The target is UPF0102 protein A2477_01550 from Candidatus Falkowbacteria.

Target sequence: MSSDGTKNKVIGAYGEQLACDYLERRGYEIIRRNYKASYKELDIVARREDMLIFVEVKTRTSNWYGGGEEAVTYQKQQAMKKAIGSFLYRERVWHRDVRADVITILVSKANKTARIRHYENIL

Starting minibinder: MREKRKVDQVEHDGKTYDVYLIESTDSKGERKIAVEVRLSDSPDEPILDEELEDGSAVPIPGAIVKVNNLNPPGGKAEITIIRPNPVSIPLD

Predicted starting complex, target first:
């Protein structure tokens, strides 16, 4: 484990908190954070009315696209679907609908700002 | 057979990007589709070229391309381009 890995964990945890704050300001209730399913960790499980929303958070300090690491592959989407299924089976939280979202956060420490992009219903 | 069509144009951080779908059929008759993104100002090389699967979603600058149905009755793949409204917040 390198020192870069530790820095990424701190940035990721900070980004996840920003995403939770953003969701709460928009009327979402945070149900769980960092839920460990057998295949994948679900970053945020939230609720708004009768809908459960599963949110993947991606935090960056630089703004570029086209890298393979930033693409959402079919395999990653299937892993998320399986983790959601595990959550629903195990926790049995009441819901009428299920949705999966992505929140991306671009952090600029120099400017002391973050730009949040919320992509709804990606699955 | 390979067909390329422009399906959208998106704006992100002062830059404009052209979004293309590339549809092809392999030797087994199975349909394949890819998304290709190019800067409108400098279209010579794609900044993103990604093969899609049914129900998948690919982030591009300023949007996500979601595949709703690769093989609808009309023959053209159905996609949705999801555009958020960005929010900037101060950090402590």

All structures and binding effects here are computed predictions, not measurements.

## Mutant 1: P86A

Q: Binder strand residue Pro86 rests against target Arg115 and Arg117. What affinity change is expected for P86A?

A: A predicted increase, making this the reference. Alanine only grazes the arginines, but binder Asn85 gains hydrogen bonds to target His118 and Glu120. Removing proline may let the strands pair more comfortably.

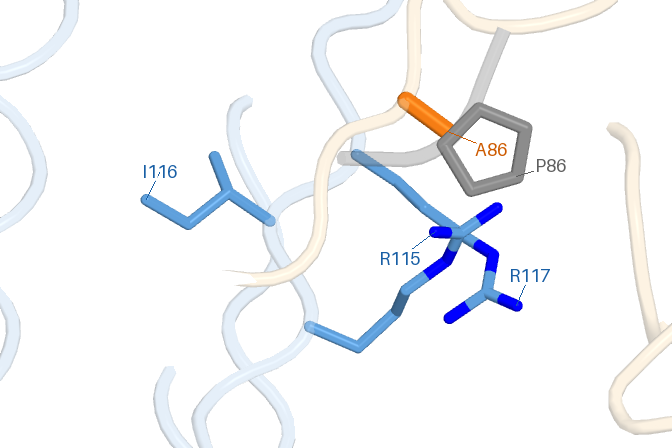
P86A beside target Arg115, Ile116 and Arg117, with the old side chain gray, the new one orange and target residues blue. Dashes in these pictures mark polar contacts in a single prediction; the description keeps to bonds found in a majority of the models.

## Mutant 2: H12V, E53P, I64V, A86E

Q: Binder His12 and Ala86 brush target Arg117, Glu53 brushes target Tyr74, and Ile64 lies against target Tyr119. What would you expect from H12V, E53P, I64V and A86E?

A: Expect roughly unchanged binding; the reference stays. Glu86 forms salt bridges with target Arg115 and Arg117, while binder Asp13 loses its bridge to Arg117, perhaps merely trading partners.

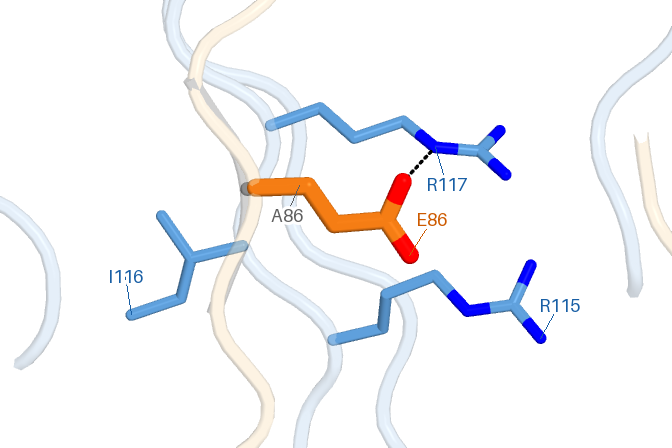
A86E with target Arg115, Ile116 and Arg117.

## Mutant 3: E51D

Q: Binder strand residue Glu51 makes no lasting target contact. Would E51D make binding suffer?

A: No, predicted binding improves, and we keep it. The shorter aspartate makes no lasting contact either, so the contacts do not explain the gain.

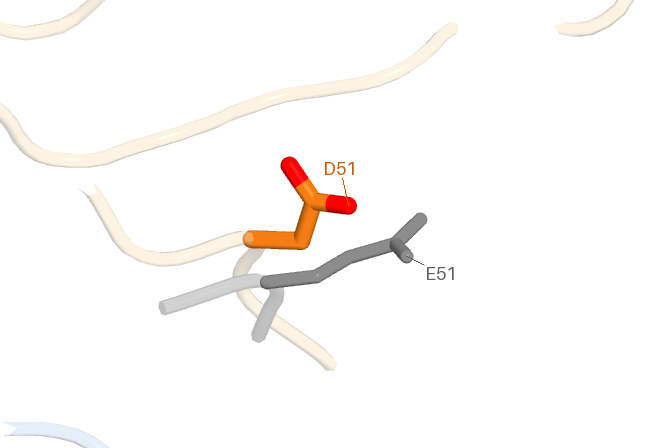
E51D, with no target residue close enough to draw.

## Mutant 4: A63M

Q: Binder strand residue Ala63 grazes target Tyr119. Claim: A63M binds better than the reference. Agree or disagree?

A: Disagree; it is predicted to bind worse and is dropped. Methionine still only grazes Tyr119, and binder Lys66 loses contact with target Leu123. The extra bulk may disturb its neighbors.

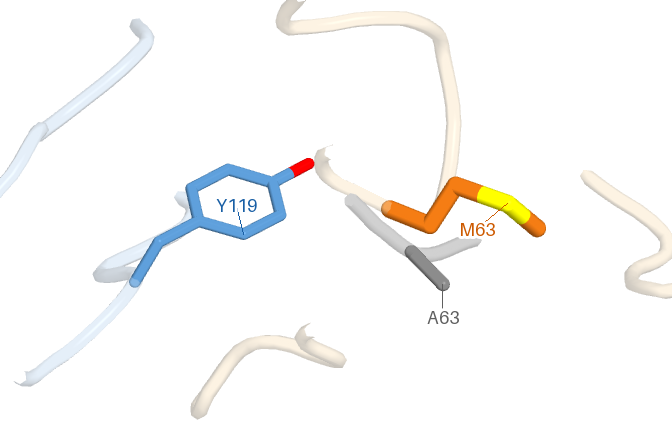
A63M near target Tyr119.

## Mutant 5: A57Y, V87E

Q: Binder Ala57 pairs backbones with target Val72, while Val87 pairs with target Ile116 and touches Tyr22. Would A57Y and V87E make the binder better?

A: Probably not; predicted binding is about level, so the reference stands. Tyr57 reaches target Gln77 and Ile122, and Glu87 bridges to target Arg25 and Arg26. Binder Lys66 loses target Leu123, possibly offsetting these additions.

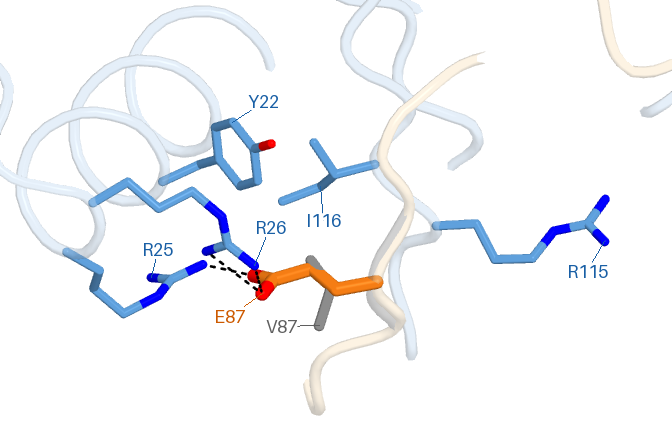
V87E among target Tyr22, Arg25, Arg26 and Ile116.

## Mutant 6: L91K

Q: Binder loop residue Leu91 nestles among target Tyr14, Lys112, Thr113 and Ala114. What affinity change is expected for L91K?

A: A large predicted decrease, so leucine stays. The binder can no longer be placed reliably on the target. This largely nonpolar niche probably cannot accommodate a charge.

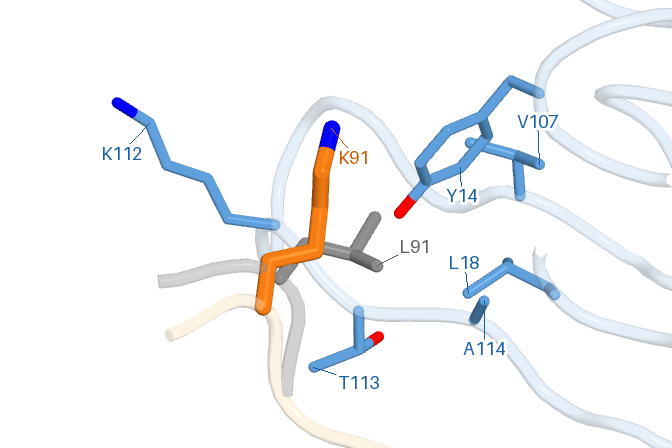
L91K with target Tyr14, Leu18, Val107 and Lys112 to Ala114.

## Mutant 7: A57Y, P59L, V87E, S88T

Q: Binder Ala57, Pro59, Val87 and Ser88 contact target Val72, Glu70, Ile116 and Arg115, respectively. What would you expect from A57Y, P59L, V87E and S88T?

A: Expect stronger binding, probably; all four enter the reference. Tyr57 and Glu87 repeat their earlier contacts. Leu59, which has the backbone NH that proline lacks, pairs with target Glu70 and touches Tyr119. Thr88 adds contact with target Thr113. Since A57Y and V87E alone were neutral, P59L, S88T or both probably tip the balance.

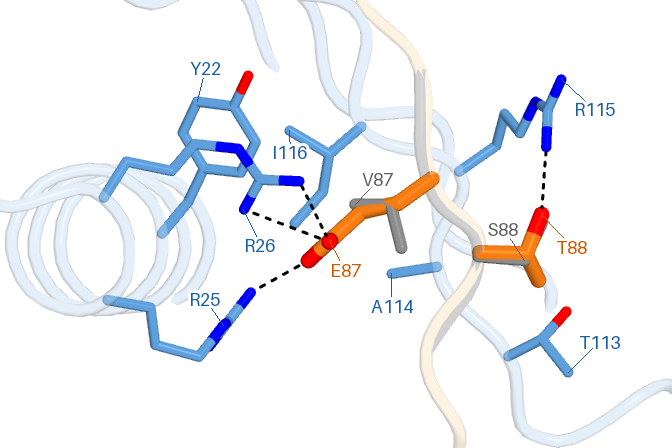
V87E and S88T with target Tyr22, Arg25, Arg26 and Thr113 to Ile116.

## Mutant 8: P61G

Q: Binder loop residue Pro61 leans on target Tyr65. Would P61G make binding suffer?

A: Yes, predicted binding suffers, and proline stays. Glycine's backbone hydrogen-bonds to target Arg117 and Tyr119, but the Tyr65 contact goes, as does binder Asp13's bridge to Arg117. The loop may need proline's rigidity.

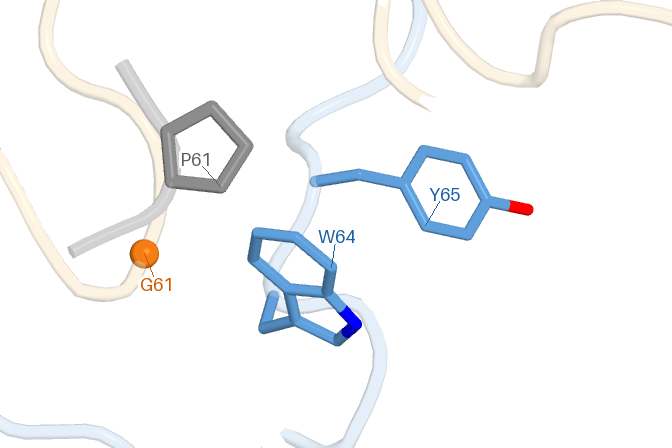
P61G near target Trp64 and Tyr65.

## Mutant 9: S56Y, P61I, K66R

Q: Binder Ser56 skims target Val72, Tyr74 and Gln77; Pro61 meets target Tyr65; Lys66 contacts target Ile122 and Leu123. Claim: S56Y, P61I and K66R together beat the reference. Agree or disagree?

A: Disagree; the prediction is worse, so we discard them. Tyr56 engages target Tyr74, Gln77 and Gln78, Ile61 retains Tyr65, and Arg66 switches to target Asn121. However, binder Tyr57 and Leu59 lose their backbone pairing, which probably matters more.

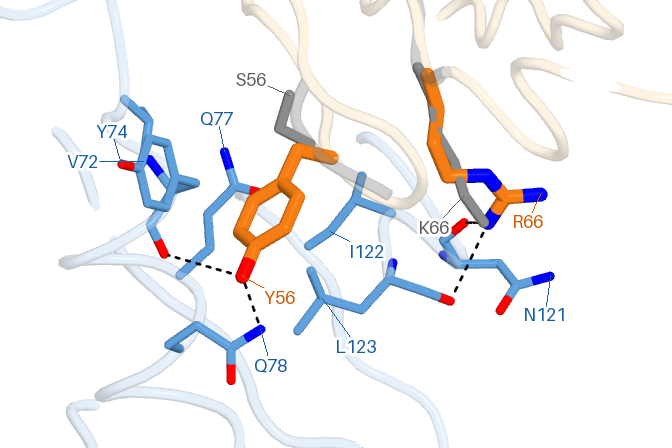
S56Y and K66R with target Tyr74, Gln77, Gln78 and Asn121 to Leu123.

## Mutant 10: S56R, P84A, P90A

Q: Binder Ser56 skims target Tyr74, Pro84 sits against target Arg117 and Tyr119, and Pro90 brushes target Lys112 and Thr113. Would S56R, P84A and P90A make the binder better?

A: Probably not; predicted binding is far worse, and none is kept. The alanines preserve the prolines' contacts and Arg56 presses on Tyr74, but binder Tyr57 unpairs from target Val72. Bulk at 56 or a looser backbone could be responsible.

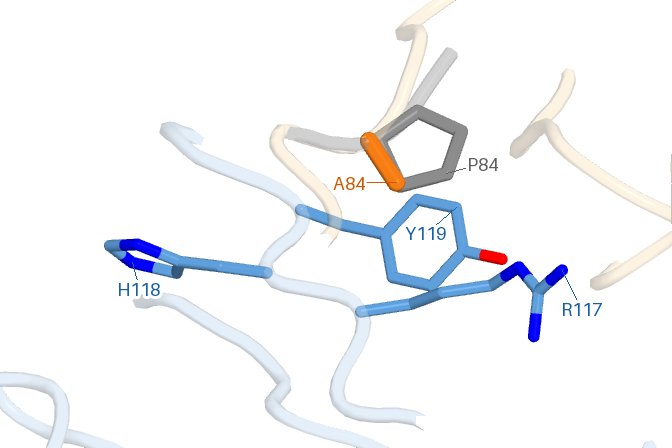
P84A beside target Arg117, His118 and Tyr119.

## Mutant 11: H12D, S56A, V58L

Q: Binder strand residues His12, Ser56 and Val58 lie by target Arg117, Tyr74 and Ala71, respectively. What affinity change is expected for H12D, S56A and V58L?

A: A predicted increase, giving a new reference. Asp12 bridges to Arg117, Ala56 meets target Thr73, and Leu58 extends to target Glu70. Complementary charge and closer packing may both help, though their shares are unknown.

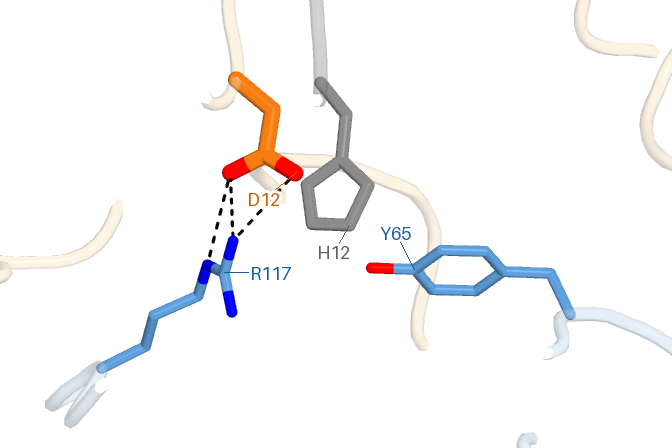
H12D with target Tyr65 and Arg117.

## Mutant 12: N85K

Q: Binder Asn85 pairs backbones with target His118 and hydrogen-bonds to target Glu120. What would you expect from N85K?

A: Expect about the same binding; asparagine stays. Lysine keeps the pairing and bridges to Glu120, but binder Asp13 and Thr88 lose bonds to target Arg117 and Arg115, respectively. The changes may cancel.

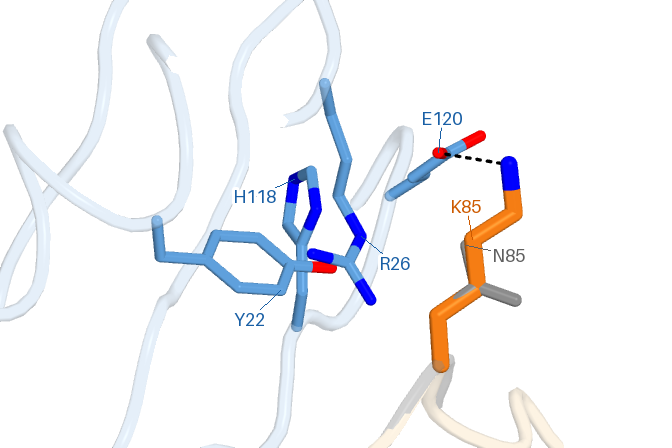
N85K with target Tyr22, Arg26, His118 and Glu120.

## Mutant 13: D12A, L48E, I60V, R83W

Q: Binder Asp12 bridges to target Arg117, Leu48 and Ile60 graze target Tyr65, and Arg83 grazes target Tyr119. Would D12A, L48E, I60V and R83W make binding suffer?

A: Yes, severely in the prediction, so all are dropped. Ala12 forfeits the salt bridge and Glu48 meets target Glu69, a like charge, while Val60 and Trp83 make only glancing contacts. Poorer charge matching is a plausible cause.

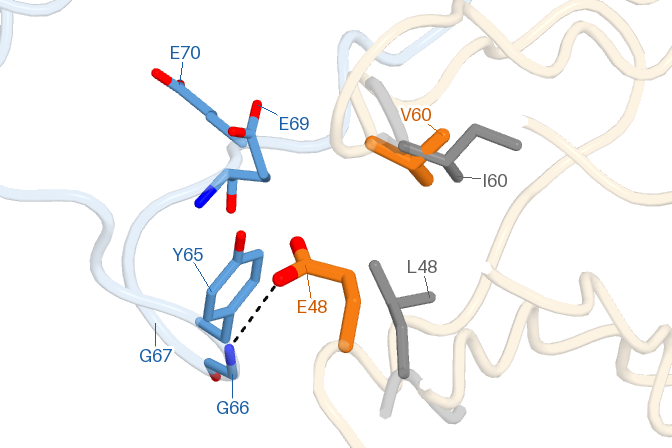
L48E and I60V near target Tyr65, Glu69 and Glu70.

## Mutant 14: E50K, I60W

Q: Binder Glu50 sits near the like-charged target Glu70, and Ile60 brushes target Tyr65 and Tyr119. Claim: E50K with I60W beats the reference. Agree or disagree?

A: Agree; it is predicted to bind better and becomes the reference. Lys50 only grazes target Ala71 but presumably relieves repulsion. The backbones of Trp60 and binder Pro61 now hydrogen-bond to Tyr119, although binder Asp13 loses its salt bridges. Either mutation could be responsible.

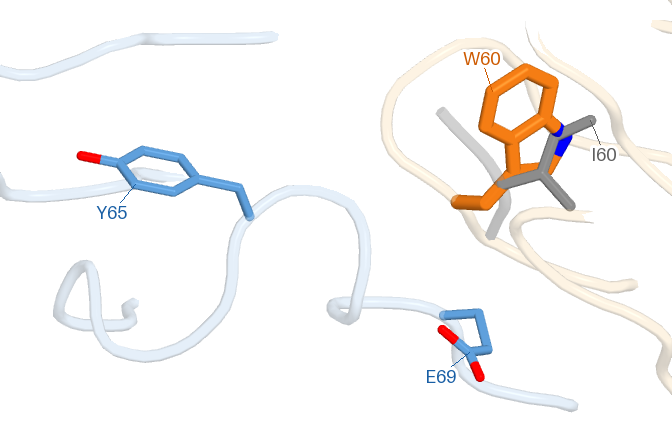
I60W near target Tyr65 and Glu69.

## Mutant 15: L91V

Q: Binder Leu91 contacts target Tyr14, Leu18 and Lys112 to Ala114. Would L91V make the binder better?

A: Probably not; predicted binding looks unchanged, and leucine remains. Valine loses Leu18 and Ala114 but holds the rest. Recalling lysine, nonpolar character seems more important here than exact size.

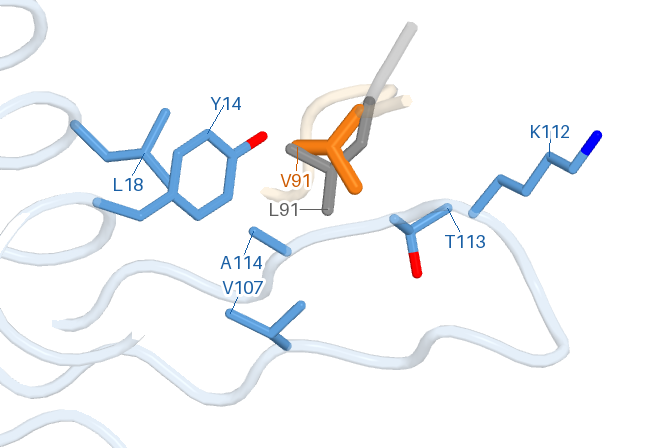
L91V with target Tyr14, Leu18, Val107 and Lys112 to Ala114.

## Mutant 16: L52A, D54S, A86D

Q: Binder loop residues Leu52 and Asp54 skim target Ala71 and Tyr74, respectively, while Ala86 touches target Arg117. What affinity change is expected for L52A, D54S and A86D?

A: A large predicted decrease; the reference stands. Asp86 bridges to target Arg115 and Arg117, but binder Leu58, Leu59 and Trp60 lose contacts with target Glu69, Thr104 and Tyr119. The loop mutations, or aspartate's poor fit in strands, may unsettle the interface.

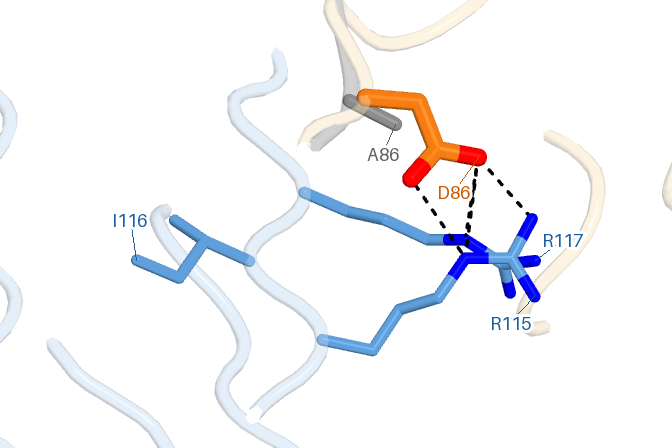
A86D with target Arg115, Ile116 and Arg117.

## What the target wants

The best design is mutant 14, predicted to bind far better than the start: MREKRKVDQVEDDGKTYDVYLIESTDSKGERKIAVEVRLSDSPDEPILDKDLEDGAYLLWPGAIVKVNNLNPPGGKAEITIIRPNAETIPLD

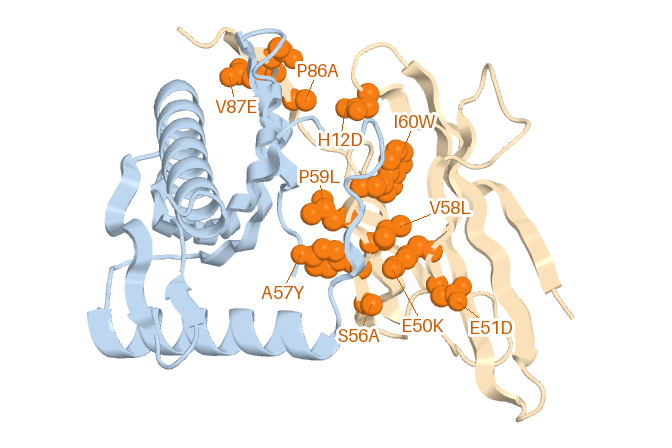
The final complex, with the target pale blue, the binder pale orange and side chains that differ from the start as orange spheres.

The predictions favor two binder strands pairing with the target's backbone: Tyr57 and Leu59 with target Val72 and Glu70, and positions 85 to 91 along target His118 to Lys112. Alanine is preferred to proline at 86, but proline is best retained at binder loop position 61.

They favor a nonpolar side chain at binder 91, and the best design sets hydrophobic Leu59, Ile64, Ile82 and Pro84 around target Tyr119. Its acidic Asp12 and Glu87 face target Arg115/Arg117 and Arg25/Arg26, respectively, though neither mutation was tested alone.

They disfavor lysine at binder 91 and methionine at 63 and, less certainly, bulk at 56 and acids facing target Glu69 or Glu70. Extra salt bridges bring no reliable predicted gain, especially when strand contacts are lost.